# A nanobody against a bacterial anti-sigma factor antagonist

A threonine at the end of a helix marked the site on the target, a bacterial anti-sigma factor antagonist. Several side chains of the starting nanobody gathered around it, and others reached hydrophobic and basic residues nearby. All structures and outcomes here were computed rather than measured, so every effect on binding is a prediction.

Target sequence: MELRTTLNDTEMTIALSGELNTLTSPKLAAEIAAHIERINSLIMDFKECDYVSSAGIRVLLSTFKTLKKKQGNMQLINIGENFKEVLDATGLDAVFGLI

Starting nanobody: QVQLVESGGGLVQPGGSLRLSCAASGFDFSKYGMNWVRQPPGKGLEWVSGIDRIGFLETYADSVEGRFTIIRDNDKKMVYLQMTSLKTEDTAVYYCAKDKAPFFEFYLPEGGIYSEGQGTQVTVSS

Modelled complex:
């Protein structure tokens, strides 16, 4: 899995390429942890990442809570059909503000 | 009216196992995340575990991860907590709790937990 990080002031964008699963989720968590204290906005780009396991969702939820606590935001963009189906089935689309 | 009925508690020795059950009624069970919380003697409520409405995501407090497993059965409207490798610090009244909204609201700072039953006592002692 590849992560491409762009920082612009307090806004971070992470583009994911590959699968977000139990083996790859720690890499994402570490990248977020390295910047979380100095950002207010995180954009997660899933254009090249349509598989997200429960381990991956756990990282996203933890990050969402951290940003919300400091009155920041997290946005998921370019969500593919497989990931969208999981979000819909769990109700997490409402949590992440996608509906 | 929401009802949550916990059972399966008891006295066990350290290293033992128990399975707690929670029977739910009075709401659309399949639309809500469910949680286990506990109250140790003389302390406030401590969140233990949560599960989303379809069982895709299971979450645990650090103190119980690897030892406890949360399970739900939407057809039977049941939530379970399989506890293994029990420690004396696991001694508490355990409550099943429904999320406040029809999604995994426990993860939101203001979401909170809507309802608790009467609880079931777990005592871990030599």

Numbering runs sequentially along each chain and follows no antibody scheme. In each round, a script made replacements in the parent sequence, meaning the best design up to that point.

## The CDR2 edge and the CDR3 loop

Round 1 combined R53N, I54T and F104Y. Binder R53 had hydrogen-bonded to the backbone of target D88 and A89 and rested on T90, while binder I54 touched target A89 and binder F104 met target L61 and L92. Predicted binding was weaker. The variant could not be placed reliably on the target, and no single replacement could be blamed.

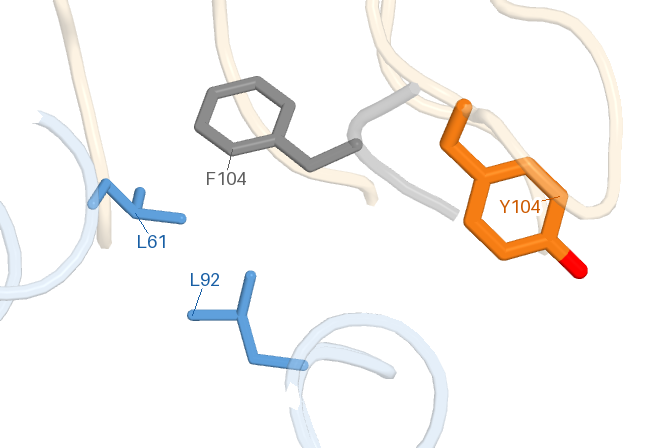
F104Y is laid onto the parent's pose, with the old side chain gray, the new one orange and target L61 and L92 blue. Each close-up shows one of several predicted models, with close polar atoms joined by dashes; only those that persist from model to model count as bonds in the text.

Round 2 made P109G in CDR3, where the proline had no lasting contact with the target. Predicted affinity increased greatly, and the replacement was kept. The glycine had no lasting contact either, but binder Y107 gained a backbone hydrogen bond to target K65, binder L108 settled against that lysine, and binder E110 reached target K68. Removing the proline ring probably let the loop bring these neighbours into position.

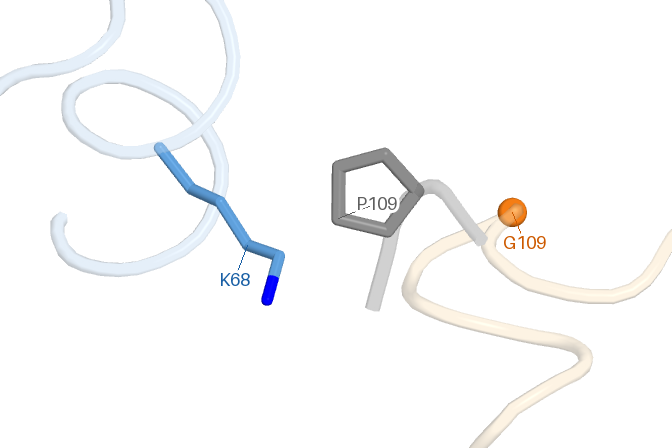
P109G is shown with target K68.

Round 3 tried Y107I, at a tyrosine that lay against target L61 and K65. The change was predicted to impair binding. Isoleucine preserved the backbone hydrogen bond to K65 but lost the packing, and binder F56 also parted from target I57. A short, branched side chain apparently could not cover the surface that the ring had spanned.

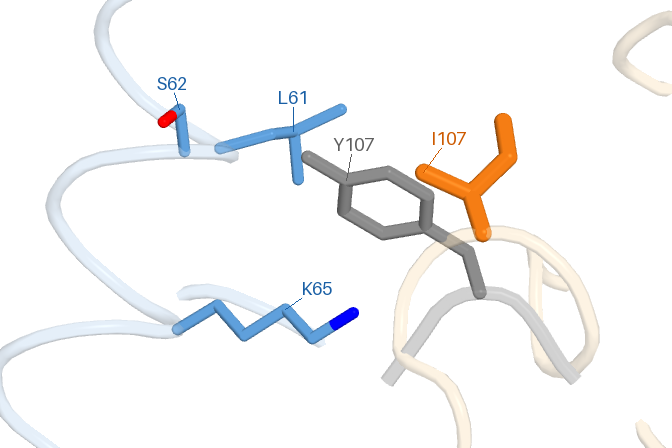
Y107I is shown beside target L61, S62 and K65.

Round 4 introduced F104L, whose original ring touched target L92 in this parent sequence. Predicted affinity decreased. Leucine met target L61 instead of L92, suggesting that reach and shape mattered here as well as hydrophobicity.

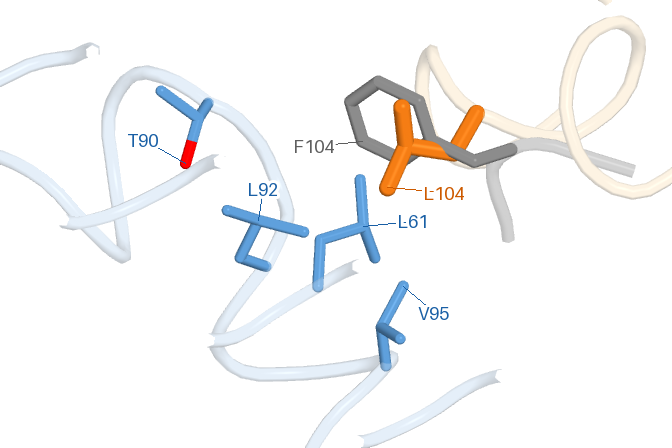
F104L is shown among target L61, T90, L92 and V95.

Round 5 made F103G, removing a ring that only grazed target V95. Predicted binding was stronger, and the glycine was carried forward. It brushed V95 just as lightly, so the contacts did not explain the gain. The loop may have sat more comfortably without a bulky, little-used side chain.

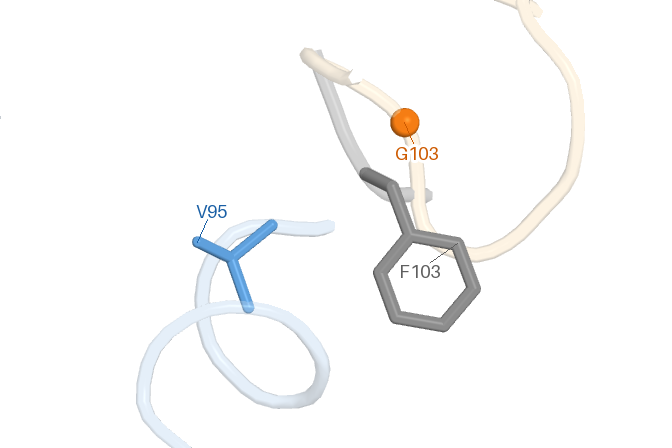
F103G is shown near target V95.

## CDR2 along the target helices, and its neighbouring loops

Round 6 paired R53L with L57F. Binder R53 still engaged target D88, A89 and T90, and binder L57 leaned on target R58. The pair was expected to reduce affinity sharply. No dependable pose emerged, so lost hydrogen bonds and crowding by the new ring were only possible explanations.

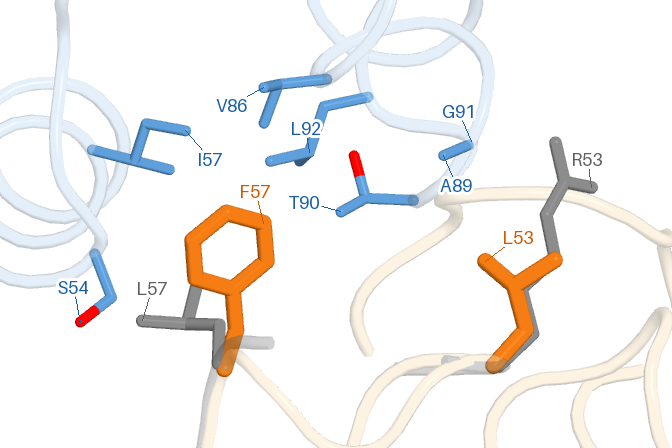
L57F and R53L are laid onto the parent's pose near target S54, I57, A89 and T90.

Round 7 combined E58D and P102G. The backbone of binder E58 had hydrogen-bonded to target R58, and binder P102 had touched target A94 and V95. Together the replacements were predicted to improve binding, and both entered the parent sequence. Aspartate retained the hydrogen bond and added a salt bridge to R58, while the glycine made no persistent contact. The shorter acid may have placed its charge better, or CDR3 may have benefited from more freedom; the two effects were not separated.

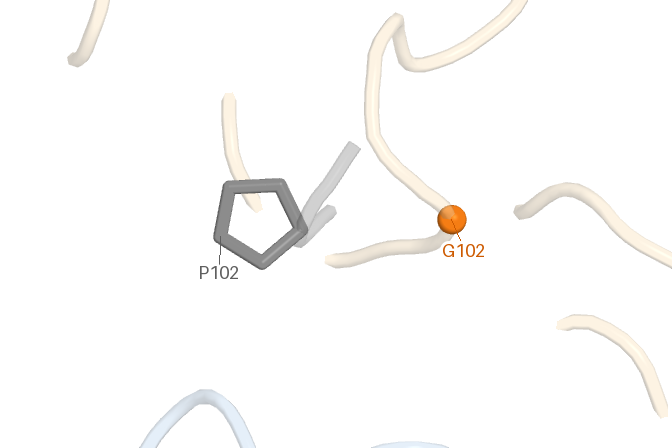
P102G is shown with the old binder laid onto the new pose and no target residue close enough to draw.

Round 8 tested R53L alone, at the arginine that bonded to the backbone of target D88 and A89 and touched T90. Predicted binding was much weaker. Leucine lay against target T90 and G91, but the hydrogen bonds were gone. Carbonyls at a helix end are good partners for arginine, and in this background the new packing seemed too little to compensate.

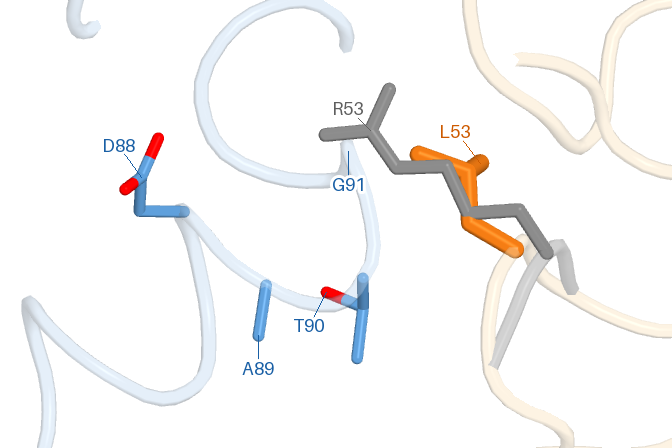
R53L is shown with target D88, A89, T90 and G91.

Round 9 brought together I54L and Y107L. Binder I54 had covered target A89 and T90, and binder Y107 had engaged target L61 and K65. Predicted affinity decreased steeply. Binder L54 kept only A89, binder L107 kept only L61, and the neighbouring L108 also let go of K65. Losing both packing and the backbone hydrogen bond at that lysine was a plausible cause, although position 54 could have contributed.

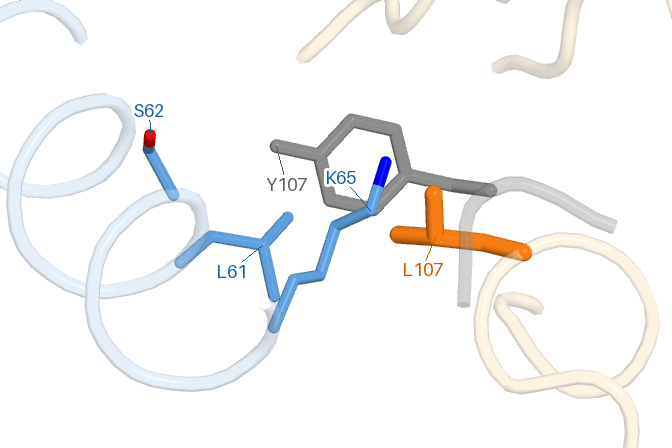
Y107L is shown next to target L61, S62 and K65.

Round 10 made R53L, L57I and D58T. Binder R53 had held the helix end at target D88 to T90, binder L57 had touched target S54 and R58, and binder D58 had paired with that arginine. The combination was predicted to impair binding severely. The leucine met target T90 and G91, the isoleucine met target S54 and I57, and the threonine kept the backbone bond to target R58 but exchanged the salt bridge for a hydrogen bond. The polar interactions surrendered at positions 53 and 58 were the likely cost.

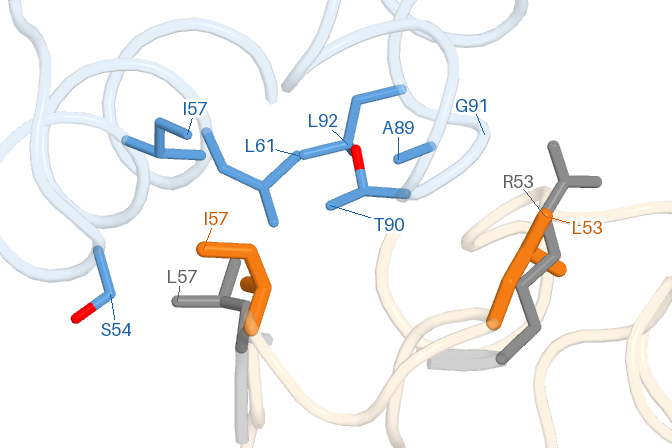
R53L and L57I are shown with target S54, I57, T90 and G91.

Round 11 took L57I by itself, replacing the leucine that lay against target S54 and R58. Predicted binding was essentially unchanged, and the parent sequence stayed as it was. Isoleucine kept S54 and traded R58 for target I57, apparently an even exchange.

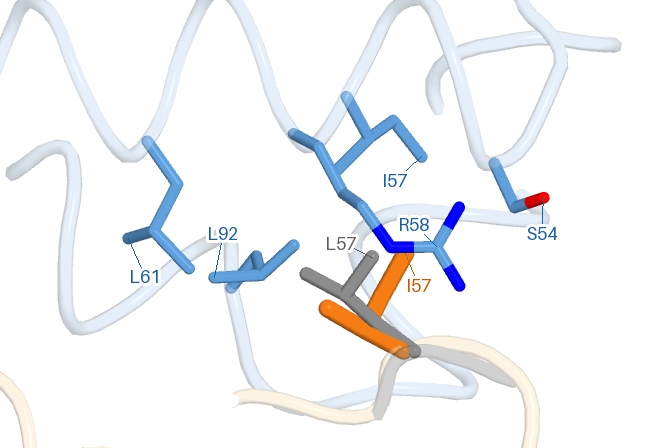
L57I is shown among target S54, I57, R58, L61 and L92.

## CDR1 and the turn beside target T90

Round 12 combined G33F, R53L and L57I. Binder G33, in CDR1, had made no regular contact, binder R53 had engaged target D88, A89 and T90, and binder L57 had touched target S54 and R58. The set was expected to enhance affinity, and all three replacements were kept.

The new ring covered target T90, G91, L92 and V95. Binder L53 rested on T90 and G91 and formed a main-chain hydrogen bond with the backbone of T90, while binder I57 met target S54, I57 and R58. Since R53L alone had been costly and L57I alone neutral, the ring probably helped seat the leucine against this turn. G33F was never tested separately, however, so the gain belonged to the combination.

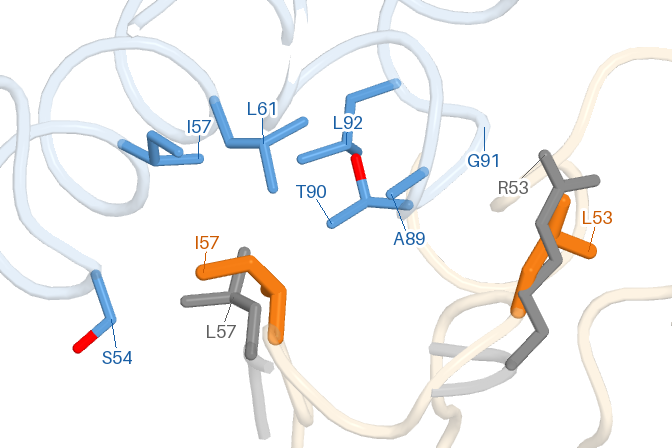
L57I and R53L are shown against target S54, I57, T90 and G91.

Round 13 tried F33R, at the ring now spanning target T90, G91, L92 and V95. Predicted affinity decreased greatly. The model gave no trustworthy placement and thus no contacts to interpret, but a charged group would presumably be expensive to bury on such a nonpolar patch.

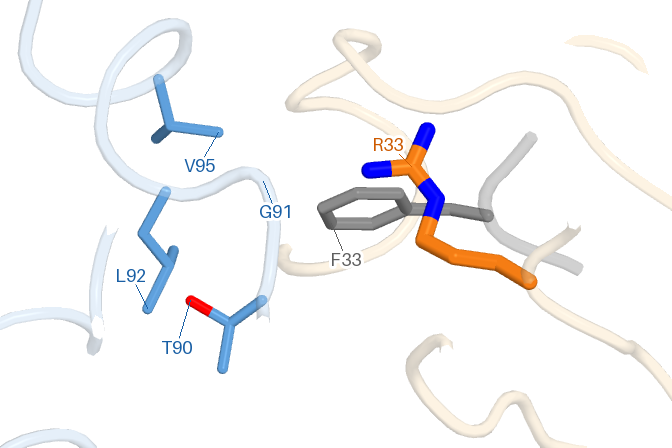
F33R is shown with target T90, G91, L92 and V95.

Round 14 made F33I, exchanging the same ring over the same target patch for an aliphatic side chain. Predicted binding was far weaker. Isoleucine found no stable contact, binder L53 lost its backbone bond to target T90 and its packing on G91, and binder E110 lost a salt bridge to target K68. A new hydrogen bond from binder Y107 to the T90 backbone did not make up for this. The phenylalanine seemed to reach far enough to support the arrangement of both other loops.

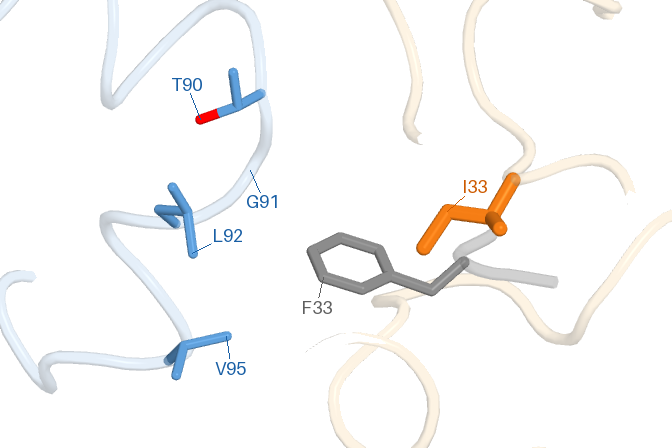
F33I is shown beside target T90, G91, L92 and V95.

## The hydrophobic centre and its borders

Round 15 returned to F104L, with the phenylalanine now touching target L61, L92 and V95. The replacement was expected to reduce affinity. Leucine held on to L61 and V95 but missed L92, as it had in round 4. The same loss in two backgrounds suggested that the ring was valuable for reaching that residue.

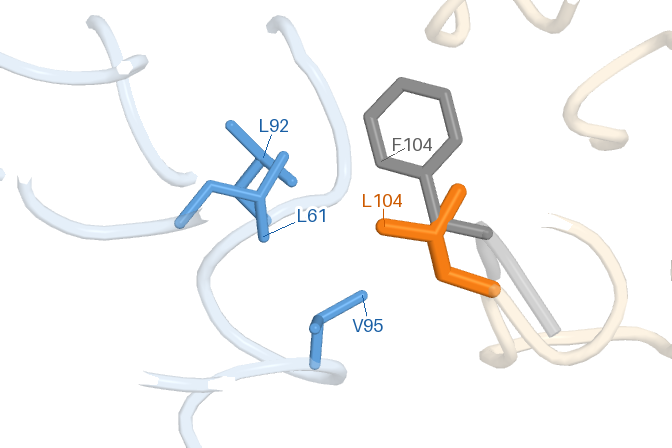
F104L is shown with target L61, L92 and V95.

Round 16 introduced L108D, where the leucine had lain against target F64 and K65. Predicted binding was very much weaker. Aspartate made no sustained contact, binder F104 lost target V95, and the salt bridge between binder E110 and target K68 disappeared. Despite the nearby positive charges, this position probably needed to pack on the phenyl ring and the hydrocarbon stem of the lysine.

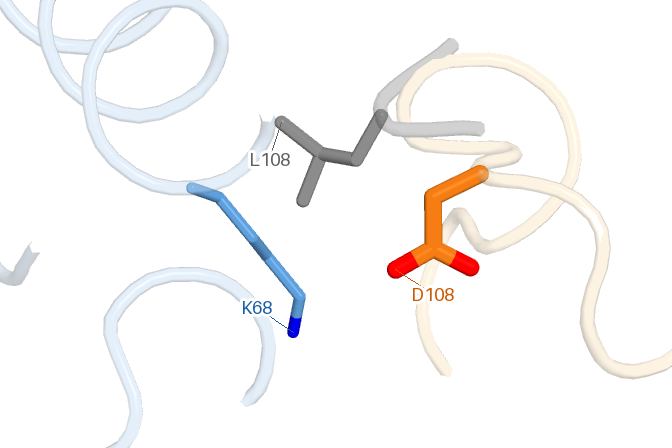
L108D is shown near target K68, with the old binder laid onto the new pose.

Round 17 made D52T, at a CDR2 aspartate that rested on target T90. This was predicted to impair binding heavily. Threonine touched target L92 instead, and binder F104 lost target V95. These modest shifts did not fully explain so large an effect; the aspartate may also have helped shape its own loop.

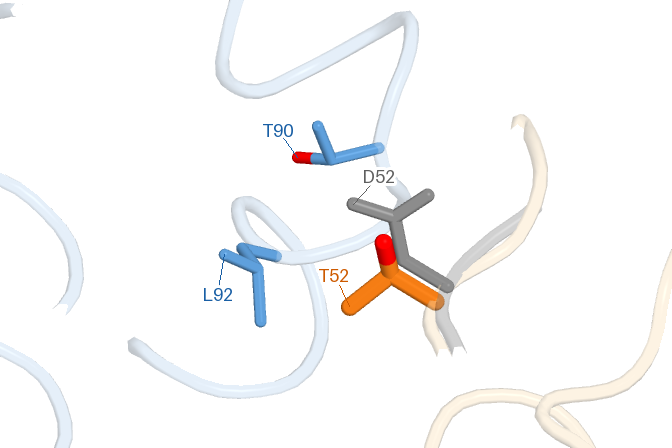
D52T is shown with target T90 and L92.

## The whole interface

The best design came from round 12 and carried G33F, R53L, L57I, E58D, P102G, F103G and P109G. Its predicted binding was far stronger than that of the starting nanobody, and its interface was modelled with confidence.

Final nanobody: QVQLVESGGGLVQPGGSLRLSCAASGFDFSKYFMNWVRQPPGKGLEWVSGIDLIGFIDTYADSVEGRFTIIRDNDKKMVYLQMTSLKTEDTAVYYCAKDKAGGFEFYLGEGGIYSEGQGTQVTVSS

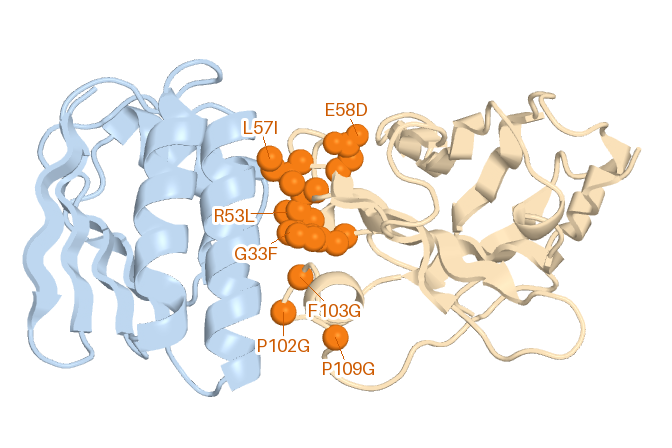
The final complex is shown with the target pale blue, the binder pale orange and the side chains that differ from the start as orange spheres.

The predictions favoured aromatic rings over the target's nonpolar surface: binder F33 on target T90, G91, L92 and V95, binder F104 on target L61, L92 and V95, and binder Y107 along target L61 and K65. Binder D52, L53, I54 and F56 surrounded target T90, although F56 was never varied. Position 57 accepted leucine or isoleucine, and position 108 preferred a hydrophobic side chain against target F64 and K65. Acids at binder positions 58 and 110 paired with target R58 and K68, and glycine at 103 and especially 109 appeared to help CDR3 settle.

The predictions argued against replacing the rings at 33, 104 or 107 with aliphatic side chains, putting arginine at 33 or aspartate at 108, and exchanging binder D52 for threonine. At position 53, they favoured keeping a hydrogen bond to the target backbone, either through arginine or through the main chain of a leucine accompanied by binder F33 and I57.